# Mutational analysis of a minibinder against the EXLDI protein

The target is the EXLDI protein from Actinomycetes.

Target sequence: MSTKNVYVSESDLPLFDRAAELAGGMSAAVVLGLRLYVAQQDRQRKDTEVKTIELEVDDGAVAGVKRFSGRQILRWSRQEGPRSRTARVYKTARGQYAVYLREDPNWAALSSPDDDSPVWEDPALGRGEWWKRGPRELRVFATIEEMVGELPDDLVATIRSAGDRPAVEDLDI

Starting binder sequence: QYIVVIKNDNGVYVFVFEFDPDDDDDDDDDDEDVIALKELTFYLKLERFAKRYKKYLNRQRKKQGLKPTKSTATITKVQ

Backbone model:
């Protein structure tokens, strides 16, 4: 048997206390949190490998699953008050770009431990159905030039930058 | 689905959130244990949201010259 000690800041104490209540103990809460973190990090490494990709698509009219072979080349997000737009960009085995677009509530801001998030001053909180899951769309492009006018300009710029980089970079730092 | 109900003197505020285990980059490899852990994390996020929303409501009351009021919040998983 061994123990580990962790420094917990005062701002994090309520999180730890609440997690312990929900998990039935502090040790259980920490283990569950670490399991999730490790799974997410392992998944991030795995996402850079060529594999069969399955994506749930829902454009409001038709729902389904789309499947292709490829590798993820980047993730992109834009926070818009209580909403978040994300994109996963894949290079397919046939050499095309598959862009998977999602809209969701801005959980990073809405569940932030930081009380000061500007989301709580956004007038959209008093309007609409910002809490609802948005569309999931897959768009396929043969070239980056085809994306111009179809995708946000900053997303296109990010895709251009990613296309100029090797998957592994040797940093001179 | 999760329903978050927040009640105070102003009324009842109802939010419906959907747990999506595919919020991560890689949804192909999740087994049942990982999905359960993601759902626990989602529930904790809902609790923090509810706490923040209660504070937001009292800030709106203060801007209107009203006294802060007690709020209750419930989080219920539904089919």
């Amino acid at each position: 048997m061994s123990t580990k000690n962790v420094y917990v800041s005062e701002s994090d104490l309520p999180l730890f206390d609440r997690a312990a209540e929900l998990a039935g103990g502090m040790s259980a809460a920490v283990v569950l949190g670490l399991r999730l973190y490790v799974a997410q990090q392992d998944r991030q490494r795995k996402d850079t490998e060529v594999k069969t990709i399955e994506l749930e698509v829902d454009d409001g009219a038709v729902a389904g699953v789309k499947r292709f072979s490829g590798r993820q080349i980047l993730r992109w997000s834009r926070q818009e008050g209580p909403r978040s737009r994300t994109a996963r960009v894949y290079k397919t085995a046939r050499g095309q770009y598959a862009v998977y677009l999602r809209e969701d509530p801005n959980w990073a801001a809405l569940s932030s431990p930081d009380d000061d998030s500007p989301v709580w001053e956004d007038p959209a909180l008093g309007r609409g159905e910002w809490w609802k899951r948005g569309p999931r769309e897959l768009r396929v492009f043969a070239t980056i030039e085809e994306m111009v006018g179809e995708l946000p300009d900053d997303l296109v710029a990010t895709i251009r930058s990613a296309g100029d980089r090797p998957a592994v970079e040797d940093l001179d730092i | 689905q999760y329903i978050v109900v927040i009640k105070n003197d102003n009324g009842v505020y109802v939010f419906v959130f959907e747990f999506d285990p595919d919020d991560d980059d890689d949804d192909d490899d999740d087994d049942e244990d990982v999905i359960a852990l993601k759902e626990l994390t989602f529930y904790l996020k809902l609790e923090r949201f509810a706490k923040r929303y209660k504070k937001y409501l009292n800030r709106q009351r203060k801007k209107q010259g009203l006294k802060p009021t007690k709020s209750t919040a419930t989080i219920t998983k539904v089919q």

All structures and binding changes described here are computed predictions rather than measurements.

## 1. Candidate V16L/Y53L/Y56L

On the starting binder's helix, Y53 rests against target W120, and Y56 against target W120 and L125. V16, on its second strand, grazes target W131. Versus the starting design, the triple mutant is predicted to bind far worse. It cannot be placed reliably on the target. Losing two aromatic rings beside W120 is a plausible cause, although the mutations are not separated.

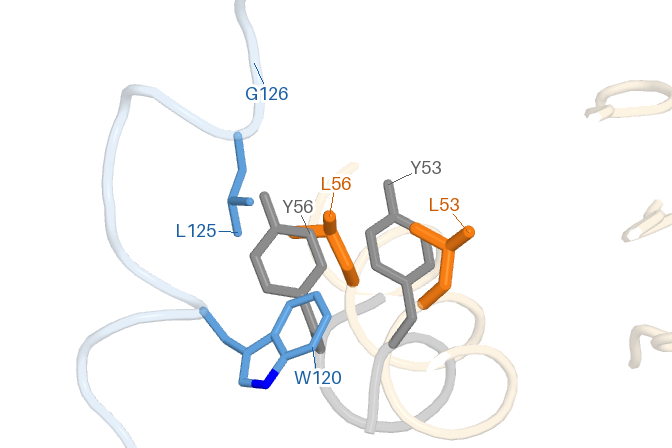
Y53L and Y56L are shown with old side chains in gray, new ones in orange, and target W120, L125 and G126 in blue. Each close-up shows one of several predicted models, with close polar atoms joined by dashes; the description keeps to bonds found in a majority of the models.

## 2. Candidate D24W

Binder D24 lies in an acidic loop and has no lasting target contact. The predicted call on D24W is no difference. The tryptophan finds no partner either, and neighboring binder D25 loses its packing and salt bridge with target R75, suggesting that this pairing is dispensable.

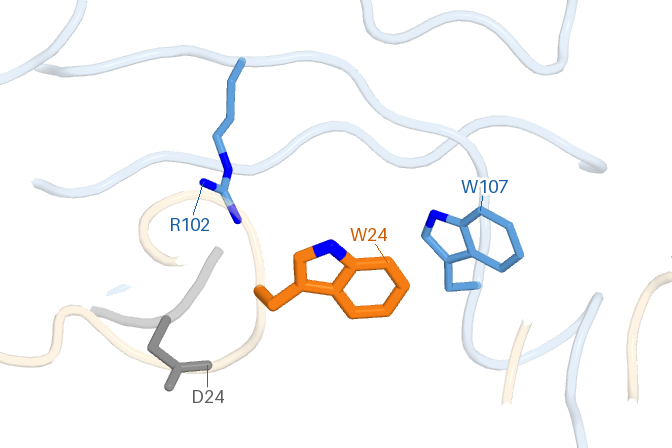
D24W is shown with target R102 and W107, the old binder overlaid on the new pose.

## 3. Candidate D29E

Further along the binder loop, D29 also lacks a stable partner. The predicted binding verdict for D29E is steady. The longer side chain keeps its charge and remains unengaged. Elsewhere, binder D23 gains a backbone hydrogen bond to target R102, while binder D20 approaches the similarly charged target E56, effects that may cancel.

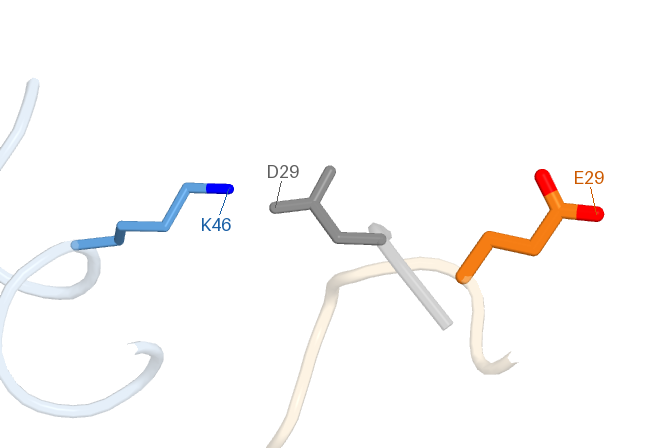
D29E is shown with target K46.

## 4. Candidate T41F

Binder T41 sits on the helix without consistently touching the target. Computed against the current lead, still the starting design, T41F is flat for binding. The ring makes no lasting contact, which probably explains why the added hydrophobic surface brings nothing.

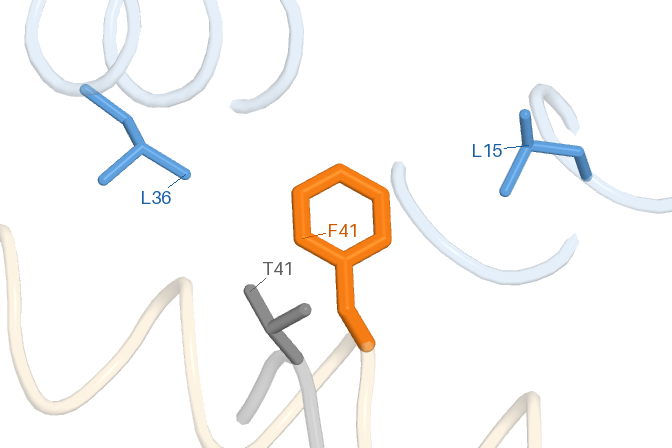
T41F is shown with target L15 and L36.

## 5. Candidate D20K/F49S/Y56I

Binder F49 nestles among target W107, L110, W120 and W130. Binder Y56 meets target W120 and L125, and loop residue D20 brushes target R102. The combination merits attention because it is predicted to impair binding severely. No dependable bound arrangement emerges. A small, polar serine would probably leave the hydrophobic cluster unfilled, but the charge reversal and the lost tyrosine may also contribute.

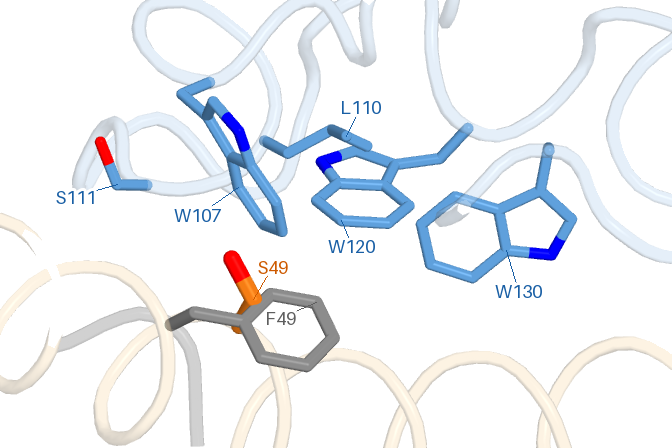
F49S is shown with target W107, L110, S111, W120 and W130.

## 6. Candidate D26Q

D26, in the binder loop, has no regular target partner. If the binder takes on D26Q, its engagement is expected to be preserved. The glutamine lies against target R43, and binder D23 and D33 gain salt bridges to target R136 and R35, respectively. Such pairs may barely repay the cost of displacing water.

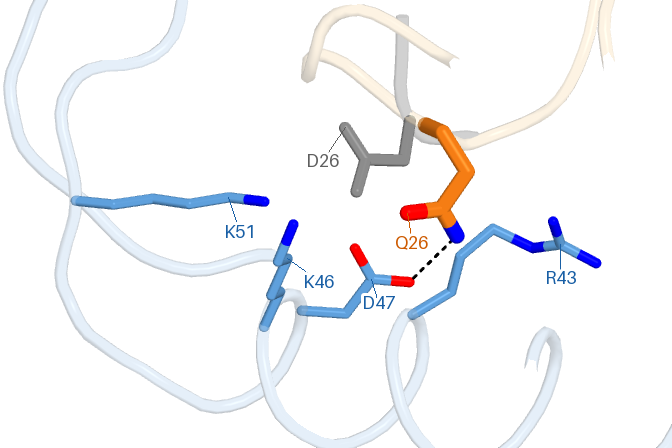
D26Q is shown with target R43, K46, D47 and K51.

## 7. Candidate V16L/L37Y/R48Y

On the binder helix, R48 lies along target S111, S112 and P113 and hydrogen-bonds to the S111 backbone, while L37 is unengaged. Binder V16 grazes target W131. Versus the current lead, this candidate is predicted to bind about equally well.

L16 and Y37 add no contacts. Y48 still meets target S111 and P113 but lacks the hydrogen bond, and binder F49 parts from target W107. The apparent tolerance of V16L here points toward the tyrosine replacements as the problem in candidate 1.

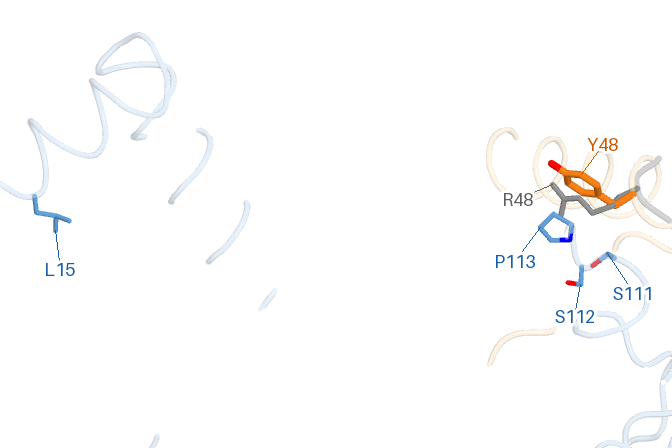
R48Y is shown with target L15, S111, S112 and P113.

## 8. Candidate D23A

In the binder loop, D23 forms a salt bridge with target R102. The predicted call on D23A is better, and it becomes the current lead.

The alanine only skims target R88 and R102. Binder D25 loses its hold on target R75, while binder K45 settles against target W107. Removing one charge from a crowded acidic stretch may let the binder seat more comfortably, outweighing the lost salt bridges.

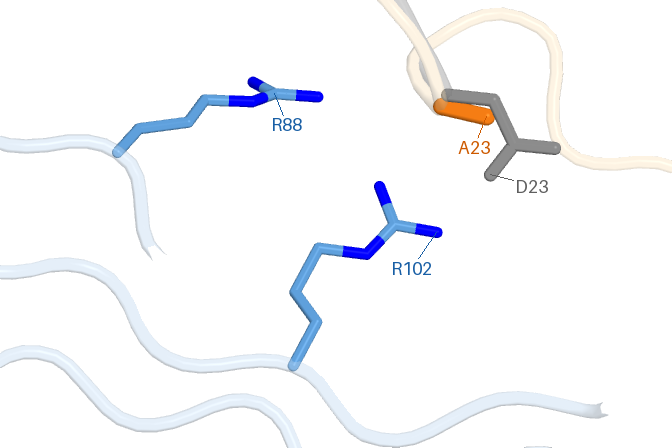
D23A is shown with target R88 and R102.

## 9. Candidate D24Q

With D23A in place, binder D24 lightly touches target R75 and R88. The modelled binding verdict for D24Q is steady. Q24 gains a backbone hydrogen bond to target R75. Since tryptophan is also neutral here, side-chain identity seems to matter little.

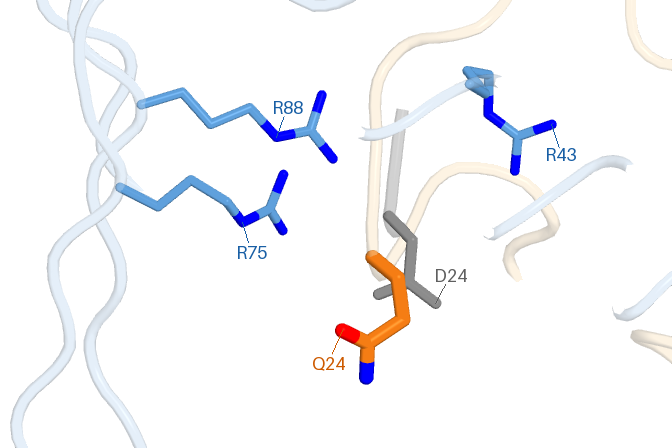
D24Q is shown with target R43, R75 and R88.

## 10. Candidate D33K

Binder D33, early in the helix, has no persistent target contact. Computed against the current lead, D33K leaves binding flat. The lysine is equally unengaged, which may explain why reversing the charge is tolerated. Elsewhere, binder D25 again meets target R75, and binder R59 hydrogen-bonds to the backbone of target W120.

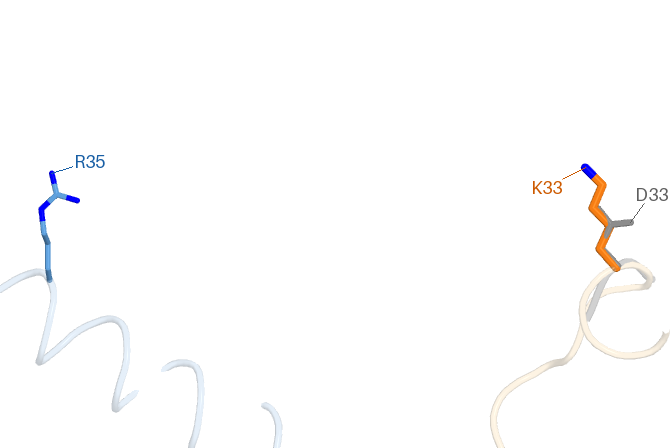
D33K is shown with target R35.

## 11. Candidate E47I

On the binder helix, E47 forms a salt bridge with target R18. E47I is worth a look because it does not move predicted binding. Isoleucine gives up the bridge and finds no partner, while binder D25 regains contact with target R75. The bridge probably contributes little.

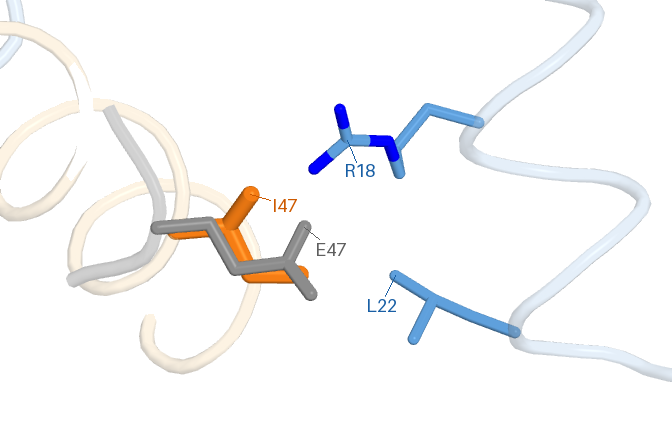
E47I is shown with target R18 and L22.

## 12. Candidate R52W

From the binder helix, R52 hydrogen-bonds to the backbone of target S112 and P113 and leans on target D115 and W120. If the binder takes on R52W, its engagement is expected to be greatly impaired.

The tryptophan reaches target W120, L125 and W130 but makes neither hydrogen bond. Binder F15 and F49 lose contact with target W130 and W107, respectively, and binder E18 loses its salt bridge to target R133. The bulky ring seems to intrude on the aromatic cluster while abandoning a polar loop suited to a flexible cation.

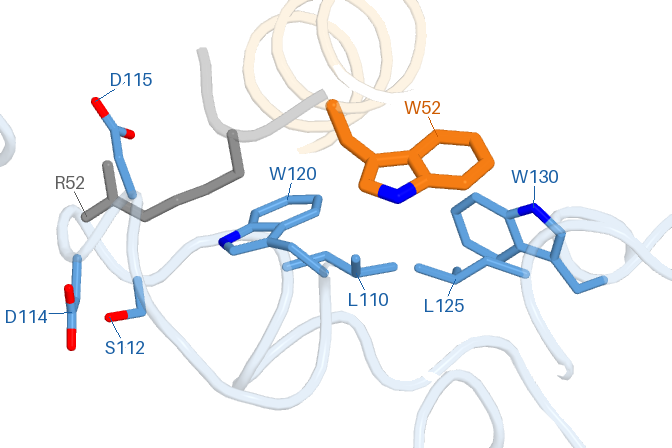
R52W is shown with target S112, D115, W120, L125 and W130.

## 13. Candidate V16P

Binder V16, on the second strand, makes only glancing contact with target W131. Versus the current lead, V16P is predicted to bind better, and it is carried forward with D23A. Proline now sits against that tryptophan. Its compact, rigid ring may fit the indole in a way that valine and leucine do not.

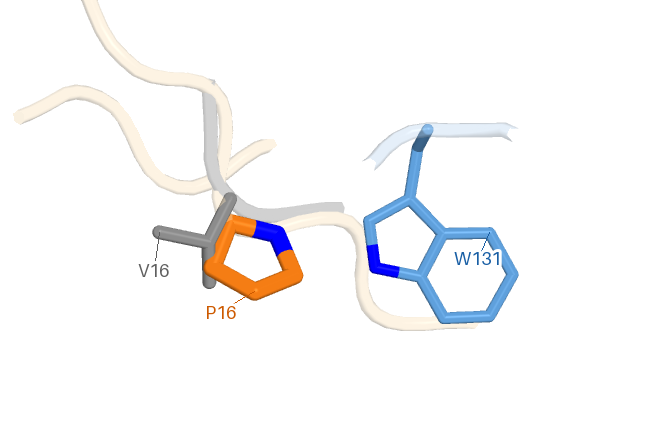
V16P is shown with target W131.

## 14. Candidate R52K

Binder R52 still bonds to the backbone of target S112 and P113 and touches target D115 and W120. The predicted call on R52K is no difference, so the lead keeps arginine. Lysine hydrogen-bonds to the backbone of target P113 and D114, lies against P113 and W120, and forms a salt bridge with D115. Unlike tryptophan, it appears to supply the charge and flexibility this loop favors.

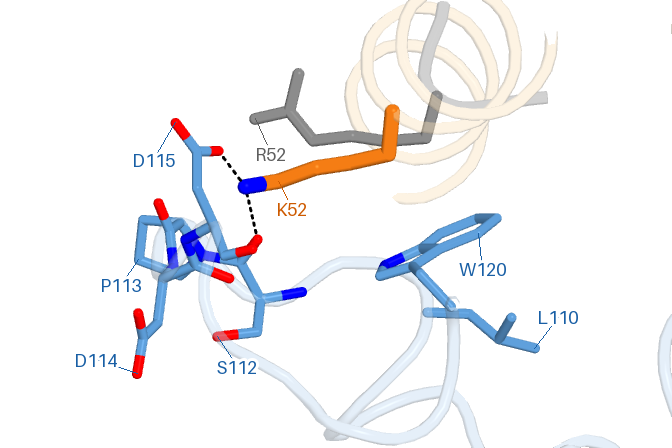
R52K is shown with target P113, D114, D115 and W120.

## 15. Candidate Q1G/D27G/R52K

Binder Q1, on the first strand, and D27, in the loop, lack stable partners, whereas R52 holds the target loop around P113. The predicted binding verdict for this combination is improved, and all three mutations enter the current lead.

Neither glycine engages the target. K52 bonds to the backbone of target P113, touches W120 and pairs with D115. Elsewhere, binder D26 gains a backbone hydrogen bond to target R43, binder L40 meets target L22, and binder E47 bridges to target R18. Because R52K alone is neutral, the gain probably requires at least one glycine, perhaps through a more flexible, less acidic loop.

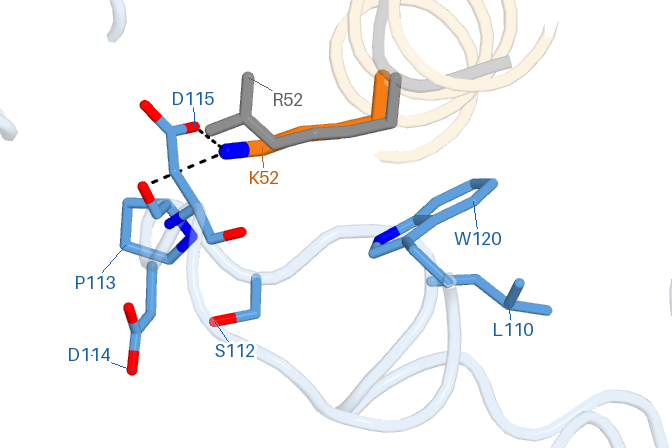
R52K is shown with target S112, P113, D114, D115 and W120.

## 16. Candidate K7T

K7, on the binder's first strand, makes no sustained target contact. Computed against the current lead, K7T is negative for binding and is dropped. Threonine is likewise unengaged, so the contacts do not explain the loss.

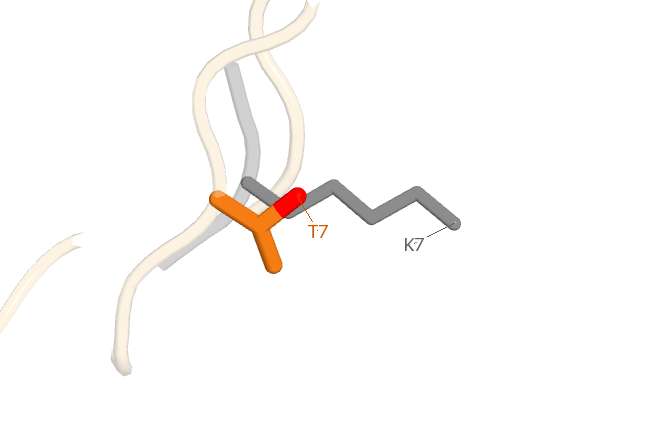
K7T is shown with no target residue near enough to draw.

## 17. Candidate V14T/D28G/A50V

In the binder, strand residue V14 and helix residue A50 have no regular partners, while loop residue D28 grazes target E54. The set is of interest because it leaves predicted binding about where it was, and the lead is unchanged. None of the new residues engages the target. Binder D26 and D30 lose their bonds to target R43, and binder E47 its bridge to target R18, suggesting that these polar links are not essential.

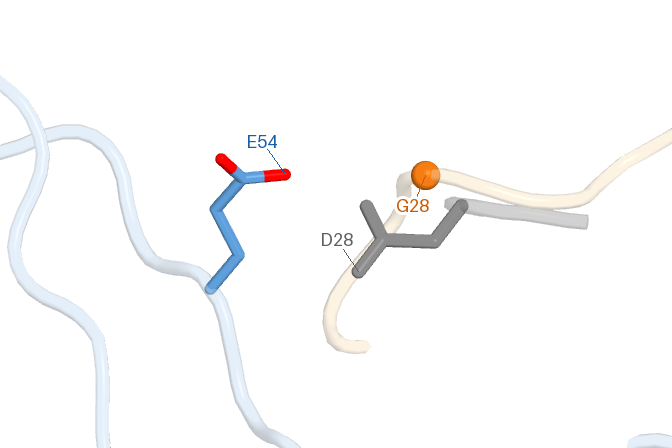
D28G is shown with target E54.

## The final design and the target's preferences

The best design is candidate 15, which carries Q1G/V16P/D23A/D27G/R52K. It is predicted to bind far better than the starting design, with a confidently modelled interface.

Final binder sequence: GYIVVIKNDNGVYVFPFEFDPDADDDGDDDDEDVIALKELTFYLKLERFAKKYKKYLNRQRKKQGLKPTKSTATITKVQ

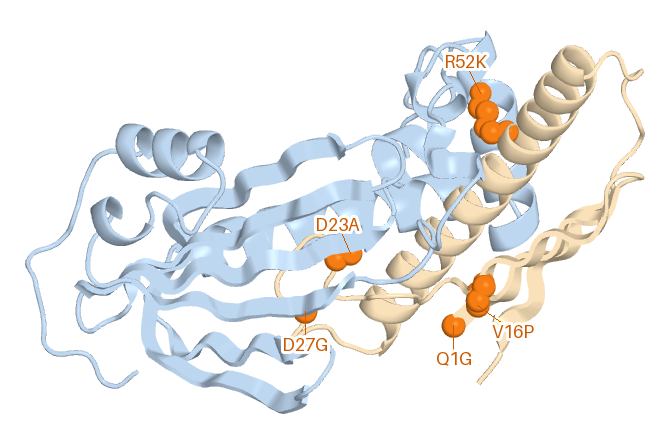
The final complex is shown with the target in pale blue, the binder in pale orange, and side chains that differ from the start as orange spheres.

The predictions favor a binder that covers the target's tryptophans with rings and other hydrophobic groups. Binder F15, P16 and F17 together cover target W107, W130 and W131, with proline the best residue tried at position 16. On the helix, binder F42 and L46 meet target W107, binder F49 occupies the cluster of target W107, L110, W120 and W130, and binder Y53 and Y56 cover target W120. Both candidates that strip aromatic rings from among positions 49, 53 and 56 fare far worse, although no single mutation is isolated.

Beside this patch, the target loop from S112 to D115 favors a flexible, positive side chain at binder position 52, where arginine or lysine serves and tryptophan should be avoided. Binder K55 and K63 add salt bridges to target D115 and E121, respectively, and binder K7 is best retained despite having no evident interface role.

The binder's acidic loop faces several target arginines, yet the predictions favor alanine at position 23 and accept glycine at 27. Extra peripheral salt bridges, and large side chains that find no partner, bring little predicted benefit.